# A minibinder against a Strongyloides lectin-like domain

The starting design was a helical minibinder of 93 residues, set against a concanavalin A-like lectin/glucanase superfamily domain-containing protein from Strongyloides. All structures and effects on binding were evaluated by computation, and none was measured.

Target: MKFDYDYDTFFSENFSCSPINCNFNNDNFCEWVSLDDDSDIILTFSMYQMNIKEWSLDNQQKRKNYIYAGNTNNPNDIFILSTQKEVFFNQPSRILFDFYHAGIHGELKVCLNTINECPFSFSSSNLTMNARKWQKGEIIIPNISKHRIFIYASGLINNYFIGFDNIRLVQLNTFKKADCS

Starting design: FDLKKTAKEILKGMSDSEQLDLPSEAYKEVKKAKTKKSREKLFEDLDELTDAAEKVAEKSKNKELQKIVLEGLYFIFGLGFKALVNGSDDDDN

The binder met the target with two helices. On helix 3, Asp47 and Glu54 formed salt bridges with target Arg132. Helix 4 laid Tyr74, Phe75, Phe77 and Phe81 across the target's loops and strands, with Leu84 and Val85 reaching target Tyr48.

## Candidate 1: F75Y

Binder Phe75, on helix 4, rested against target loop residues Asn158 and Asn159 and made a backbone hydrogen bond to the latter. The predicted effect of F75Y was neutral for binding, and the starting design remained the working design. Tyrosine touched both asparagines without that bond, suggesting that the added hydroxyl was merely tolerated.

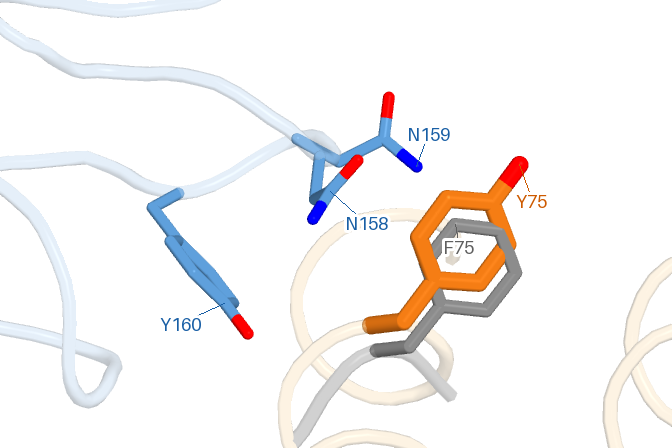
F75Y beside target Asn158, Asn159 and Tyr160, with the old side chain gray, the new one orange and target residues blue. Each close-up shows one of several predicted models, with close polar atoms joined by dashes; some don't hold up in repeat predictions, and the text doesn't count them.

## Candidate 2: E40K

Binder Glu40, on helix 3, touched target Met50. With E40K, the binder was expected to bind more avidly than the working design, and the change was kept. Lys40 lay against both Met50 and Trp55, a surface that may suit lysine's longer hydrocarbon stem. Elsewhere, binder Tyr74 gained contact with target Arg132, while Phe75 lost its backbone hydrogen bond.

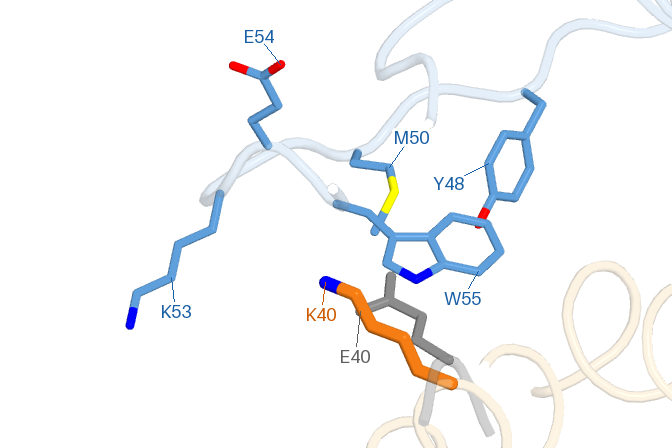
E40K near target Met50, Glu54 and Trp55.

## Candidate 3: F43I/E44Q/F75Y

Binder Phe43 and Glu44, on helix 3, both contacted target Trp55, Glu44 also through a hydrogen bond, while Phe75 touched Asn158. Predicted affinity after F43I/E44Q/F75Y stood below that of the working design. Ile43 only grazed target Ile52, Gln44 settled against it, and Tyr75 touched Asn158 and Asn159. Since F75Y alone had been neutral, the helix 3 changes were the likelier cause.

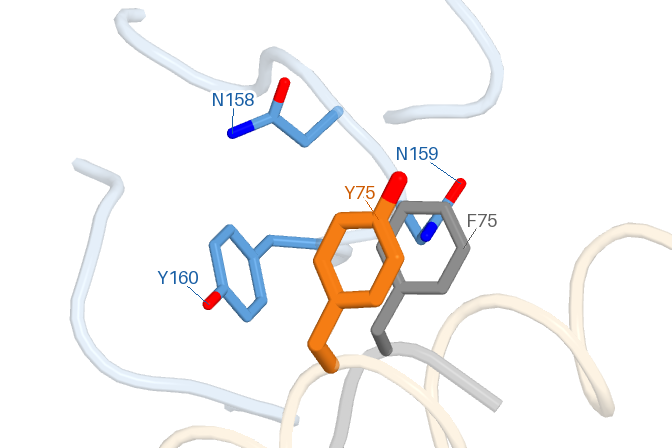
F75Y, one of the three changes, with target Asn158, Asn159 and Tyr160.

## Candidate 4: D47E

Binder Asp47, on helix 3, held target Arg132 through a salt bridge and a backbone hydrogen bond. D47E was computed to be strongly unfavorable for binding and was dropped. No reliable bound arrangement emerged. Glutamate preserved the charge, so its extra methylene probably made it too long for this site.

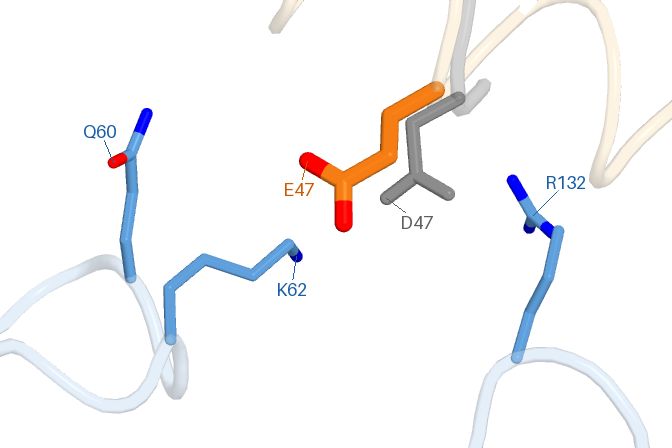
D47E with target Gln60, Lys62 and Arg132.

## Candidate 5: L79I

Binder Leu79, on helix 4, leaned on target Asn159. The L79I binder was expected to bind about as avidly as the working design, which stayed in place. Ile79 kept the contact, so branching seemed to matter little here. New contacts from binder Glu71 to target Leu127 and binder Lys82 to target Asn73 brought no evident benefit.

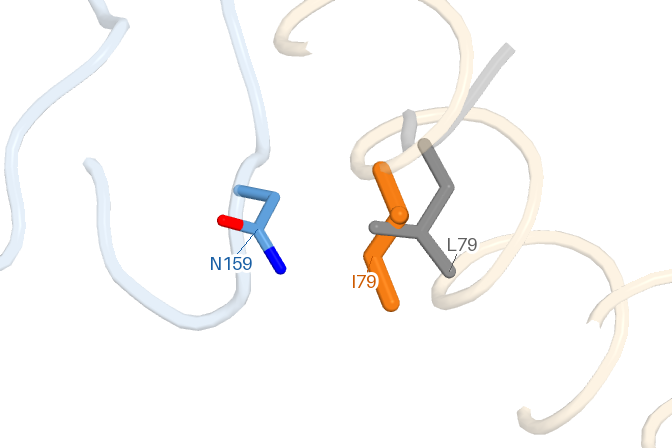
L79I next to target Asn159.

## Candidate 6: F77L

Binder Phe77, on helix 4, sat among target Ala102, Arg132 and Phe161. Modelled affinity after F77L fell far below that of the working design. The complex could not be modelled with confidence. Leucine likely could not replace a broad, flat ring, which suits both aromatic and arginine neighbors.

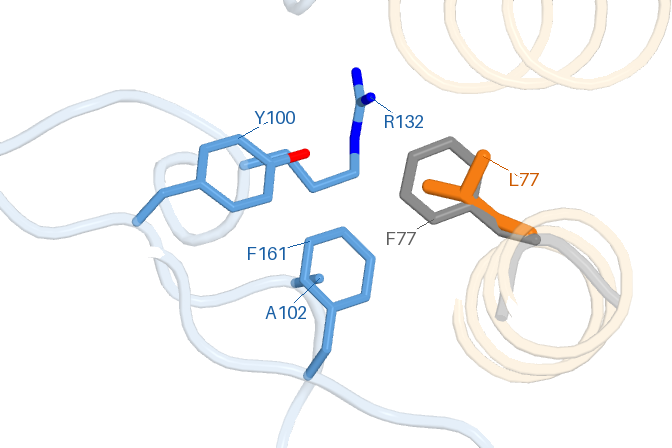
F77L amid target Tyr100, Ala102, Arg132 and Phe161.

## Candidate 7: D47E/D51L/F81L

Binder Asp47 paired with target Arg132, Asp51 just brushed it, and Phe81 on helix 4 lay against target Tyr68 and Phe161. The predicted effect of D47E/D51L/F81L was highly unfavorable, and the binder's placement became uncertain. D47E had done as much alone, so the cost of the other two changes remained unknown.

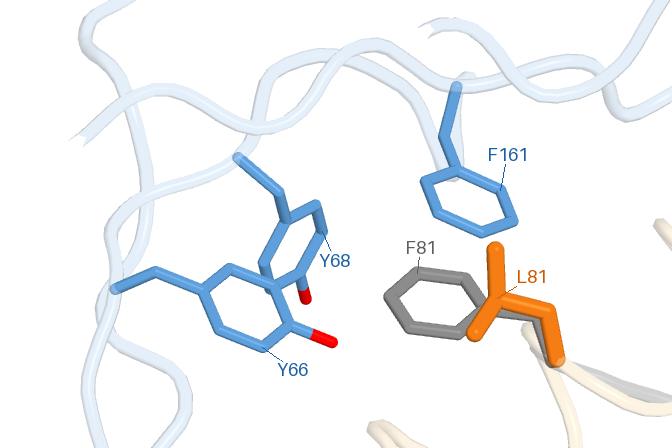
F81L near target Tyr66, Tyr68 and Phe161, with the variant superimposed on the earlier design's pose.

## Candidate 8: E44A/D47A/L84H

Binder Glu44 hydrogen-bonded to target Trp55, Asp47 paired with Arg132, and Leu84 on helix 4 touched Tyr48. With E44A/D47A/L84H, the binder was predicted to bind less avidly than the working design.

Both alanines touched Trp55, and His84 hydrogen-bonded to Tyr48. Ala47 kept the backbone bond to Arg132 but lost the salt bridge, a plausible though unisolated cause. Unlike glutamate, a small residue here still allowed a defined complex.

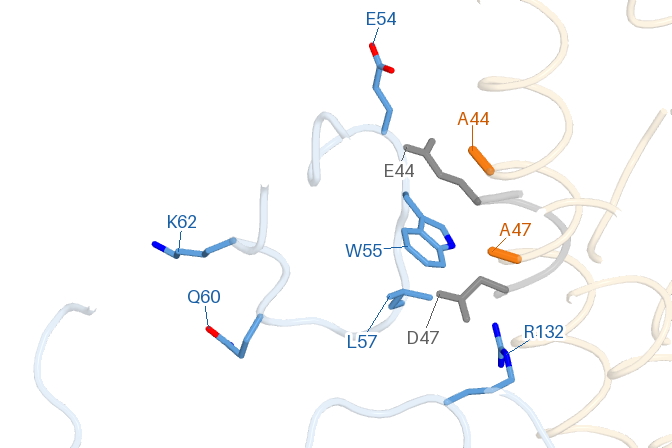
D47A and E44A with target Trp55, Lys62 and Arg132.

## Candidate 9: E44I

Binder Glu44 lay against target Trp55 and hydrogen-bonded to it. Computed affinity after E44I stood roughly level with that of the working design, and the change was not adopted. Ile44 had no lasting target contact, while binder Phe43 gained one with target Phe161. The hydrogen bond therefore appeared dispensable.

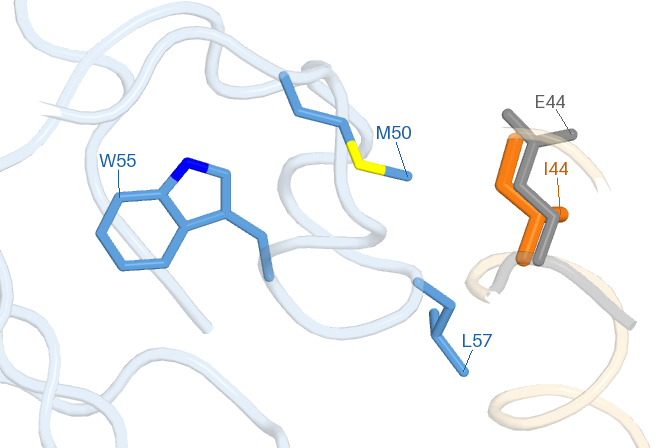
E44I near target Met50, Trp55 and Leu57.

## Candidate 10: F43L

Binder Phe43 rested on target Trp55. F43L was modelled as unfavorable for binding and was set aside. Leu43 made no persistent target contact. As with isoleucine in candidate 3, a smaller aliphatic side chain apparently lacked the ring's reach.

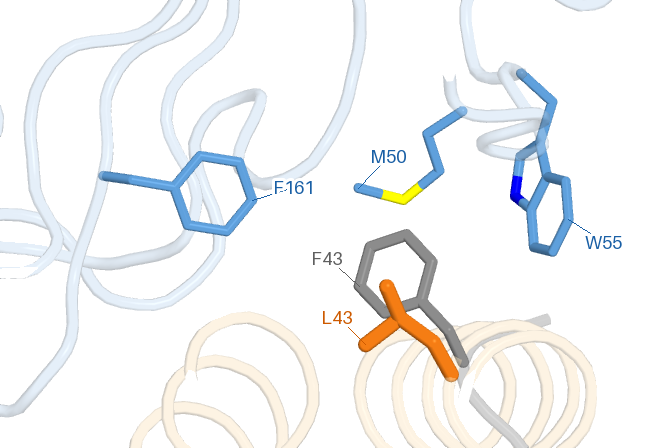
F43L with target Met50, Trp55 and Phe161.

## Candidate 11: K40R

Binder Lys40 lay along target Met50 and Trp55. The K40R binder was expected to bind less avidly than the working design, so lysine stayed. Arg40 only skimmed Met50 and Asn51. Positive charge alone seemed insufficient, perhaps because the bulkier guanidinium fitted this surface poorly.

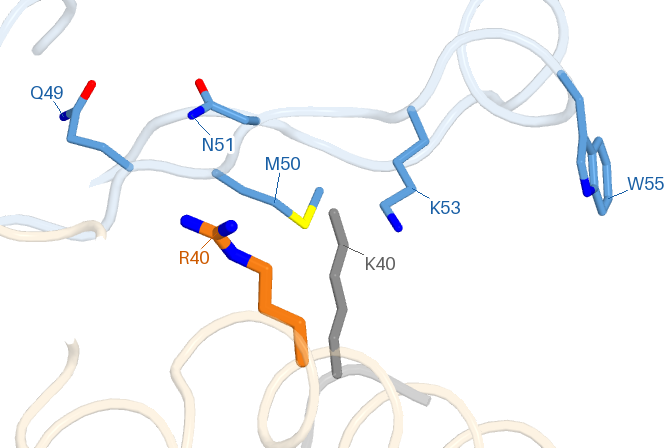
K40R near target Met50, Asn51 and Trp55.

## Candidate 12: F43V/Y74F/V85F

Binder Phe43 touched target Trp55. On helix 4, Tyr74 contacted target Gly103, Ile104, Arg132 and Tyr160, and Val85 met Tyr48 and Tyr68. Predicted affinity after F43V/Y74F/V85F stood far below that of the working design, with no dependable model of the complex. Shrinking residue 43 fitted the earlier pattern, but the missing hydroxyl at 74 or added bulk at 85 could also have contributed.

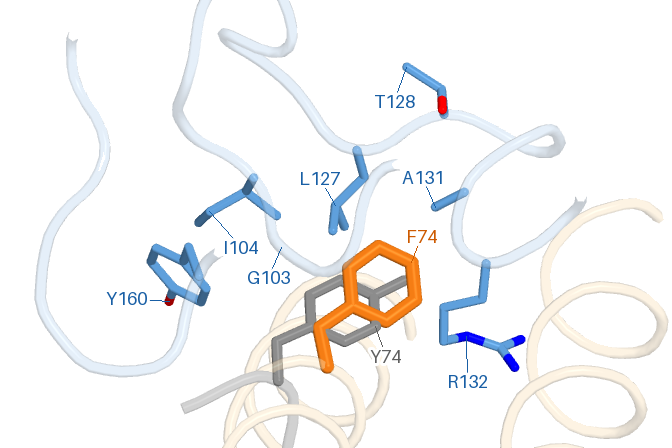
Y74F, one of the three changes, among target Gly103, Ile104, Arg132 and Tyr160.

## Candidate 13: F75L/L84F/V85A

On helix 4, binder Phe75 touched target Asn158, Leu84 touched Tyr48, and Val85 met Tyr48 and Tyr68. The computed effect of F75L/L84F/V85A was strongly unfavorable. The binder found no convincing position on the target. Losing the ring at 75 or crowding position 84 might explain this, but neither change was tested alone.

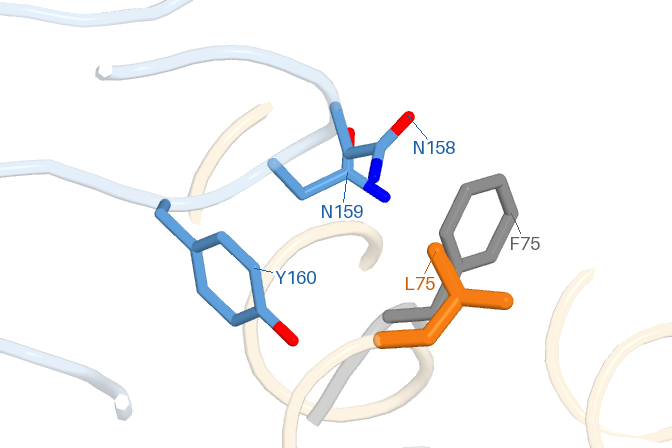
F75L, one of the three changes, beside target Asn158, Asn159 and Tyr160.

## Candidate 14: K82F

Binder Lys82, on helix 4, touched target Asn71. With K82F, the binder was predicted to bind more avidly than the working design, and the change was carried forward.

Phe82 contacted target Tyr68, Gly70, Asn71, Asn159 and Phe161. The ring probably filled a partly aromatic hollow that lysine had left unused. This apparently outweighed losing binder Tyr74's contact with target Tyr160 and binder Asn86's hydrogen bond to Asn71.

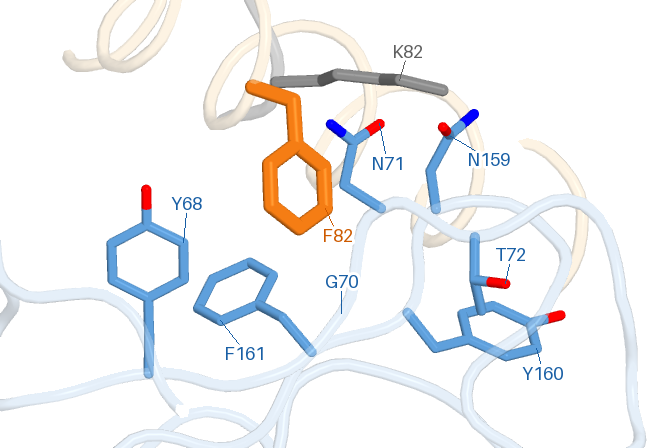
K82F among target Tyr68, Gly70, Asn71, Asn159 and Phe161.

## Candidate 15: S24A/F75Y/V85A

Binder Ser24, on helix 2, had no regular target contact. Phe75 touched target Asn158 and Asn159, and Val85 met Tyr48 and Tyr68. Modelled affinity after S24A/F75Y/V85A stood above that of the working design, and all three changes were kept.

Ala24 stayed off the interface, and Ala85 retained both tyrosine contacts. Tyr75 added a backbone hydrogen bond to Asn159, and binder Tyr74 regained target Tyr160. Alanine's preference for helices may have helped, but no single change could be credited, and F75Y alone had earlier been neutral.

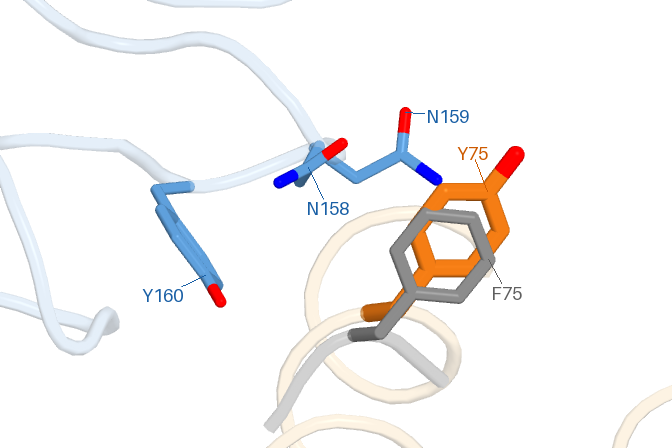
F75Y, one of the three changes, against target Asn158, Asn159 and Tyr160.

## The final design

Candidate 15 was the best overall, carrying S24A/E40K/F75Y/K82F/V85A. It had a confidently modelled interface and was predicted to bind far better than the starting design.

Final design: FDLKKTAKEILKGMSDSEQLDLPAEAYKEVKKAKTKKSRKKLFEDLDELTDAAEKVAEKSKNKELQKIVLEGLYYIFGLGFFALANGSDDDDN

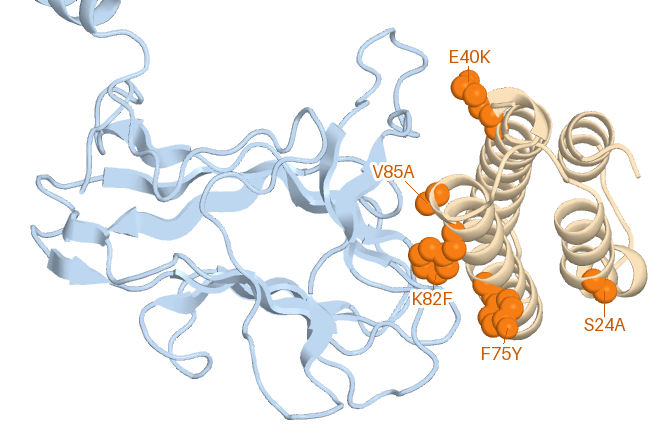
The final complex, with the target pale blue, the binder pale orange and side chains that differ from the start as orange spheres.

## What this target wants

The predictions favored an aromatic face on binder helix 4. Phe77 against target Ala102, Arg132 and Phe161 had the firmest support, along with Phe82 beside target Tyr68 and Phe161. Tyr74 and Phe81 made broad contacts, though neither was changed alone. Position 75 accepted phenylalanine or tyrosine, while Leu84 and a small residue at 85 covered target Tyr48.

On helix 3, the predictions favored acidic side chains around target Arg132: Asp47 specifically, joined in the final model by Asp51 and Glu54. They also preferred phenylalanine at 43, finally against target Met50, and lysine at 40, although Lys40 was not among the final model's contacts. Positions 44 and 79 each tolerated isoleucine.

The changes to avoid, by these predictions, included several that looked conservative: glutamate at 47, arginine at 40, and leucine in place of the rings at 43 and 77.